Biochemist: The target is a YlbF family regulator from Verrucomicrobiaceae: MTLLAEKSPVLEKTRELCAAIAGDARFVQLQKDVERFLEDDSARLMYQTVHERGEELHQKQHAGIKLAPSEIKEFESARDELLRNDVASAFLDAQGELEALQRTIAKYITTTLEIGRVPTEAELSDEGGCCGGGCGCSH

The starting nanobody, numbered sequentially like the target, is: QVQLQESGGGLVQAGGSLRLSCAASGSYFRYYTLGWYRQAPGKQRELVAVISGGSTNYADSVKGRFTISRDNAKNTVYLQMDSLRPEDTAVYYCNAFMSYPPSPNYWGQGTQVTVSS

Structural biologist: Every structure and binding effect here is computed, not measured.

Biochemist: Would changing the binder's Tyr31 to Leu and Asn105 to Pro make it bind better or worse than the starting template?

Structural biologist: Far worse, by prediction, with no reliable pose. In CDR1, Tyr31 lies against the target's Leu83 and hydrogen-bonds to Asp93; in CDR3, Asn105 makes a backbone hydrogen bond to target Gln61. Leucine lacks the hydroxyl and proline constrains the backbone, so either could be responsible.

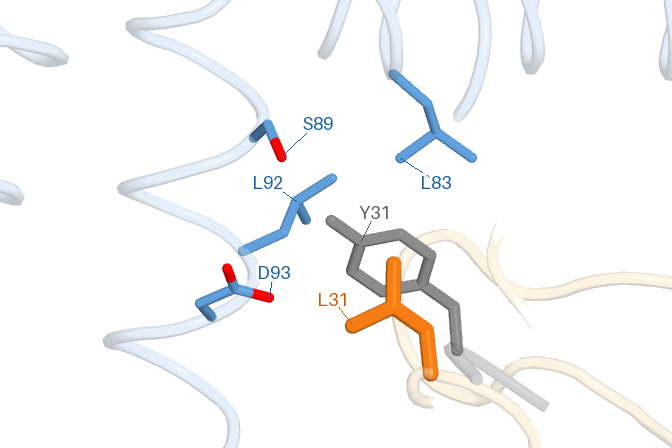
Tyr31 to Leu near target Leu83 and Asp93, with the old side chain gray, the new orange and target residues blue. Only one of the repeated predictions is pictured each time, with dashes for its possible hydrogen bonds; a bond that most other predictions lack is treated as absent in the text.

Biochemist: Compare Tyr100 to His plus Asn105 to Asp with the template: which binds more tightly?

Structural biologist: The mutant is predicted to, and becomes the template. In CDR3, His100 grazes target Tyr47 and Leu92, as tyrosine does, and also Gln95 and Glu99. Asp105 keeps the backbone bond to Gln61. These small differences leave the gain unexplained.

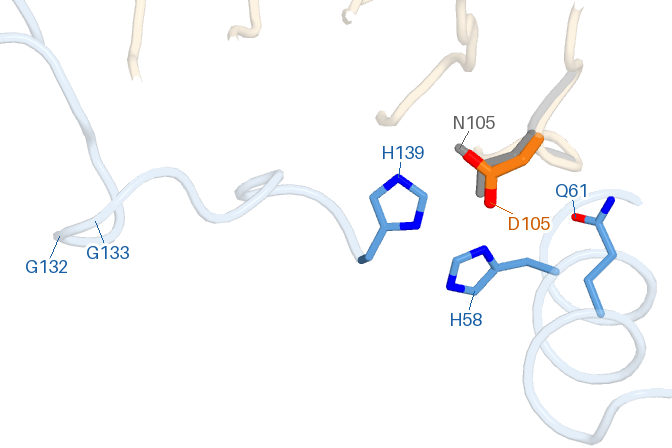
Asn105 to Asp near target His58 and Gln61.

Biochemist: Does Pro101 to Asp with Pro102 to Val undermine what the template does well?

Structural biologist: Yes, severely: the prediction finds no trustworthy pose. In the template's CDR3, Pro101 nestles among the target's Tyr47, Val50, His51, Leu82 and Leu92, while Pro102 rests on His51, Gly54 and Glu55. Putting charge in a largely hydrophobic patch may hurt, as may loosening the loop.

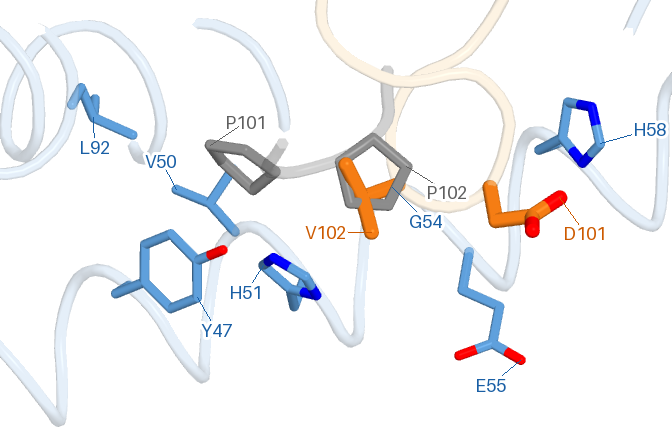
Pro101 to Asp and Pro102 to Val near target Tyr47, His51 and Gly54.

Biochemist: Does the Met98 to Leu mutant bind more tightly?

Structural biologist: No, predicted binding is much weaker. Both side chains at this CDR3 position touch target Arg79, but the pose shifts. Perhaps branched leucine fits less easily than flexible methionine.

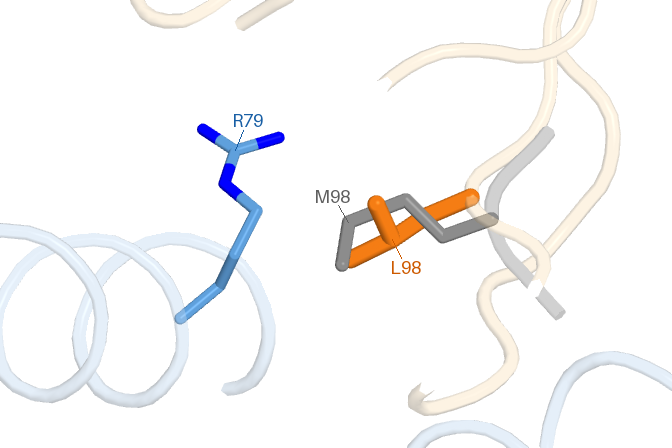
Met98 to Leu beside target Arg79.

Biochemist: Would Phe97 to Lys with Pro101 to Asp be better or worse?

Structural biologist: Worse, in the model. Lys97 in CDR3 loses phenylalanine's contact with target His139. Asp101 touches and hydrogen-bonds to Tyr47 but abandons the rest of the patch, and Pro102 leaves Gly54. Binder Tyr32 gains packing on Arg79 and His100 a hydrogen bond to Glu99, apparently too little compensation.

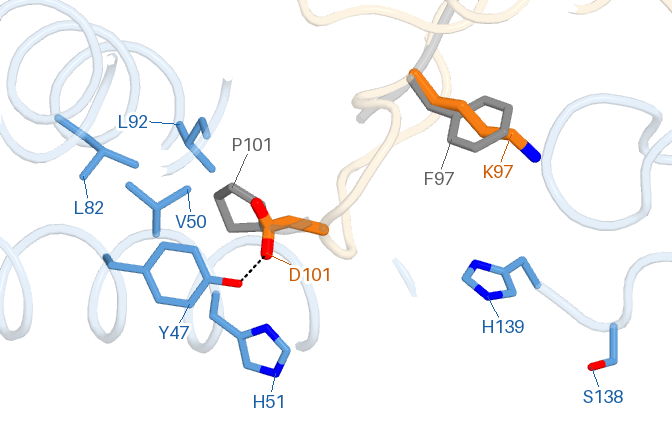
Phe97 to Lys and Pro101 to Asp near target Tyr47, Leu92 and His139.

Biochemist: Which binds more tightly, the Tyr32 to Ile mutant or the template?

Structural biologist: The template is expected to. Tyr32 in CDR1 hydrogen-bonds to target Arg79, whereas the shorter, nonpolar isoleucine makes no lasting contact, which probably explains the loss.

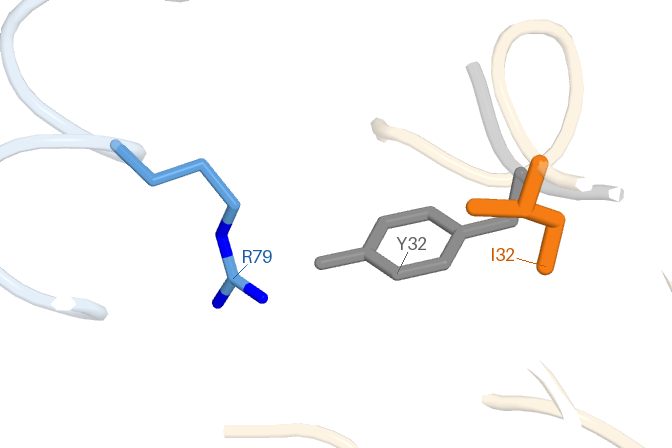
Tyr32 to Ile beside target Arg79.

Biochemist: Does His100 to Met undermine the template?

Structural biologist: No, it keeps pace in the prediction, so histidine stays. Methionine settles against target Gln95, replacing several glancing contacts. The position seems tolerant.

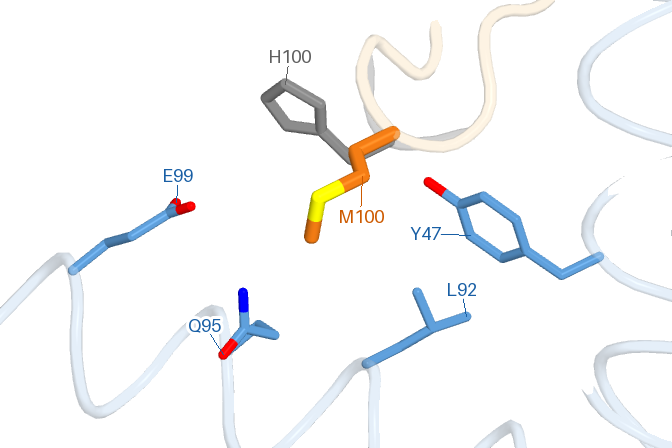
His100 to Met near target Tyr47, Leu92, Gln95 and Glu99.

Biochemist: Does Pro101 to Leu tighten binding?

Structural biologist: Yes, by prediction, and it joins the template. Leucine keeps the target's Tyr47, Val50, His51 and Leu92, though not Leu82. Neighboring His100 now lies against Gln95 and Gly96 and hydrogen-bonds to Glu99. I infer that hydrophobic bulk matters more here than proline's rigidity.

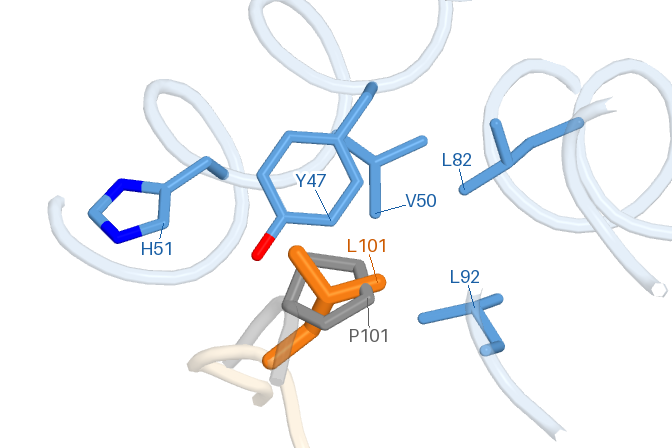
Pro101 to Leu among target Tyr47, Val50, His51, Leu82 and Leu92.

Biochemist: Would Ser55 to Asp with Met98 to Glu be better or worse?

Structural biologist: Better, as modelled, and both enter the template. In CDR2, Asp55 turns serine's simple contact with target Arg103 into a salt bridge. Glu98 gives up methionine's contact with Phe75 but stays against Arg79, adding a salt bridge. Charge pairing plausibly helps, though neither change is isolated.

The binder's Ser27 and Tyr28 also gain backbone bonds to Arg79, and Tyr28 reaches Arg84. Meanwhile Tyr32 loses its hydrogen bond to Arg79, Tyr31 leaves Leu92 and Gln1 leaves Glu76.

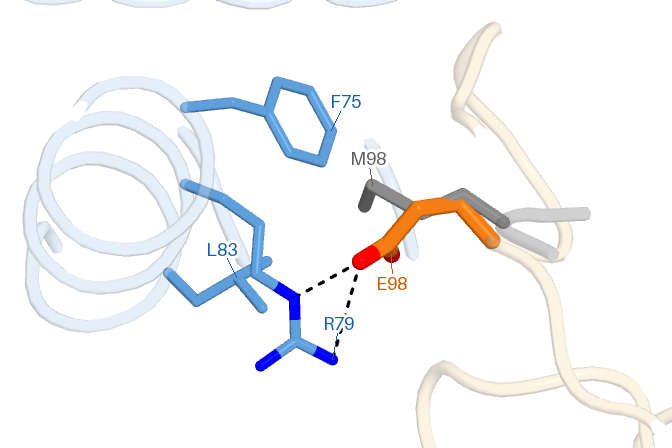
Met98 to Glu near target Phe75, Arg79 and Leu83.

Biochemist: Between the template and Tyr28 to Phe plus Asp105 to Ser, which binds more tightly?

Structural biologist: Neither; the predictions look equivalent, and the template stays. Phe28 in CDR1 still covers target Asp80, Leu83 and Arg84. Both positions keep their backbone bonds, to Arg79 and Gln61 respectively, suggesting that tyrosine's hydroxyl and aspartate's charge are dispensable. Binder Val50 loses target Cys130 at little apparent cost.

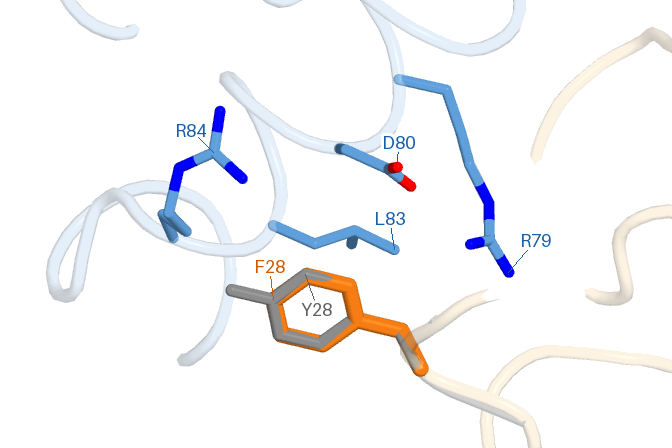
Tyr28 to Phe near target Arg79, Asp80, Leu83 and Arg84.

Biochemist: Does Tyr28 to Arg with Glu98 to Leu undermine the template?

Structural biologist: Yes, the predicted loss is large. Arg28 retains only target Leu83, and Leu98 touches Arg79 without a salt bridge. The binder's Val2 and Ser27 lose backbone bonds too, and new contacts from Tyr31, Tyr32 and His100 do not rescue it. Leu98 is already suspect, but positive charge near the target's arginines may also hurt.

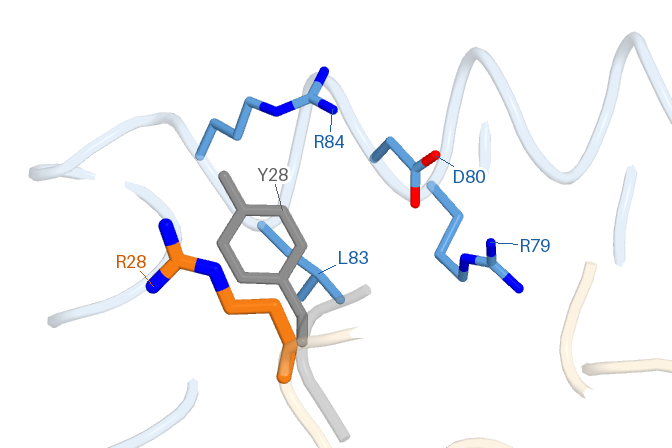
Tyr28 to Arg near target Arg79, Asp80, Leu83 and Arg84.

Biochemist: Does the Asn57 to Tyr mutant bind more tightly?

Structural biologist: No, computed binding is essentially unchanged, so asparagine stays. This CDR2 position trades target Cys130 for Gly128, and binder Val50 also leaves Cys130. That glycine-rich tail is probably too flexible to anchor much.

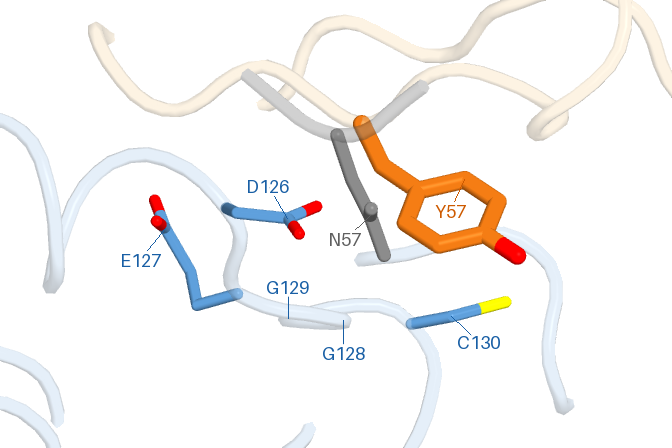
Asn57 to Tyr near target Gly128 and Cys130.

Biochemist: Would Pro102 to Lys with Asp105 to Phe be better or worse?

Structural biologist: Far worse in the prediction, with no dependable pose. The template's compact Pro102 sits on the target helix at His51, Gly54 and Glu55, where lysine may fit poorly. Bulky Phe105 could also disturb the backbone bond to Gln61.

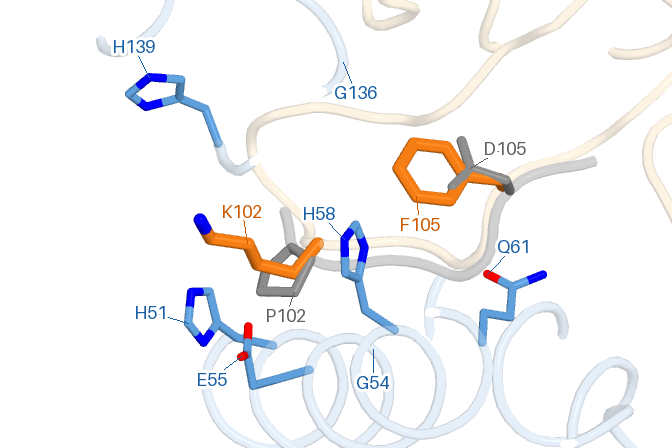
Pro102 to Lys and Asp105 to Phe near target His51, Gly54, Glu55 and Gln61.

Biochemist: Compare Tyr28 to Trp plus Tyr31 to Val with the template: which binds more tightly?

Structural biologist: The template, by a wide predicted margin. Trp28 keeps target Leu83 and hydrogen-bonds to Asp80, but loses Arg84 and the backbone bond to Arg79. Val31 only brushes Arg79 and Leu83, losing Asp93, and binder Arg30's salt bridge to Asp93 goes too. Ser27 releases Arg79, while Tyr32 trades packing on it for a hydrogen bond. Either change could be unsettling CDR1.

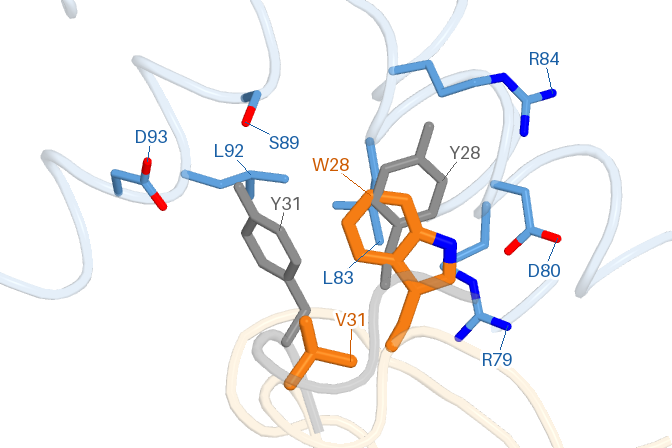
Tyr28 to Trp and Tyr31 to Val near target Arg79, Asp80, Leu83 and Asp93.

Biochemist: Does Phe97 to Ser undermine the template?

Structural biologist: No, it is predicted to hold level, and the template stands. Serine loses phenylalanine's contacts with target Gly136 and Cys137, and binder Val50 leaves Cys130, while His100 gains Leu92. Again, the tail seems to matter little.

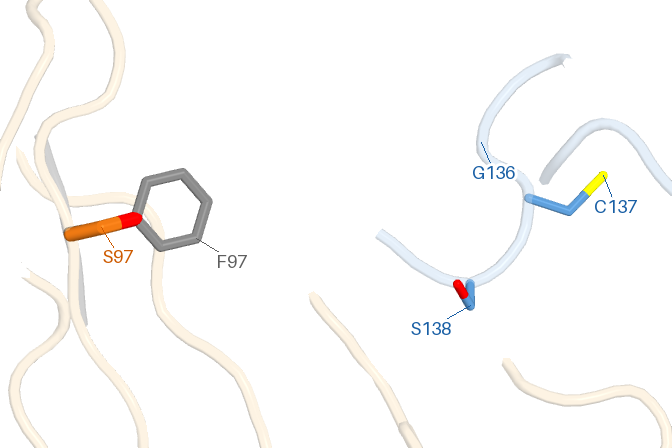
Phe97 to Ser near target Gly136, Cys137 and Ser138.

Biochemist: Which design is best overall?

Structural biologist: The one carrying Ser55 to Asp, Met98 to Glu, Tyr100 to His, Pro101 to Leu and Asn105 to Asp. Its predicted binding is far better than the start's, with a confidently modelled interface: QVQLQESGGGLVQAGGSLRLSCAASGSYFRYYTLGWYRQAPGKQRELVAVISGGDTNYADSVKGRFTISRDNAKNTVYLQMDSLRPEDTAVYYCNAFESHLPSPDYWGQGTQVTVSS

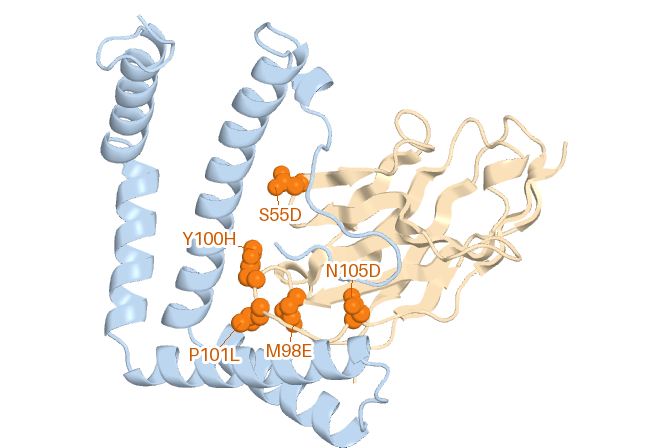
The final complex, with the target pale blue, the binder pale orange and changed side chains as orange spheres.

Biochemist: What does this target want from a binder?

Structural biologist: The predictions favor hydrophobic leucine at binder position 101 against target Tyr47, Val50 and His51, with Pro102 beside it. They favor acids at 55 and 98, seen only together, facing Arg103 and Arg79. CDR1 does best with tyrosine or phenylalanine at 28 over Leu83, Tyr31 and Arg30 engaging Asp93, and Tyr32 against Arg79. Small polar residues at 105 preserve the backbone bond to Gln61, while 57, 97 and 100 allow some freedom.

They argue against Leu98 and Ile32. With less certainty, because the changes come in pairs, they disfavor Asp101, Arg28 or Trp28, proline or phenylalanine at 105, and replacing Tyr31 or Pro102.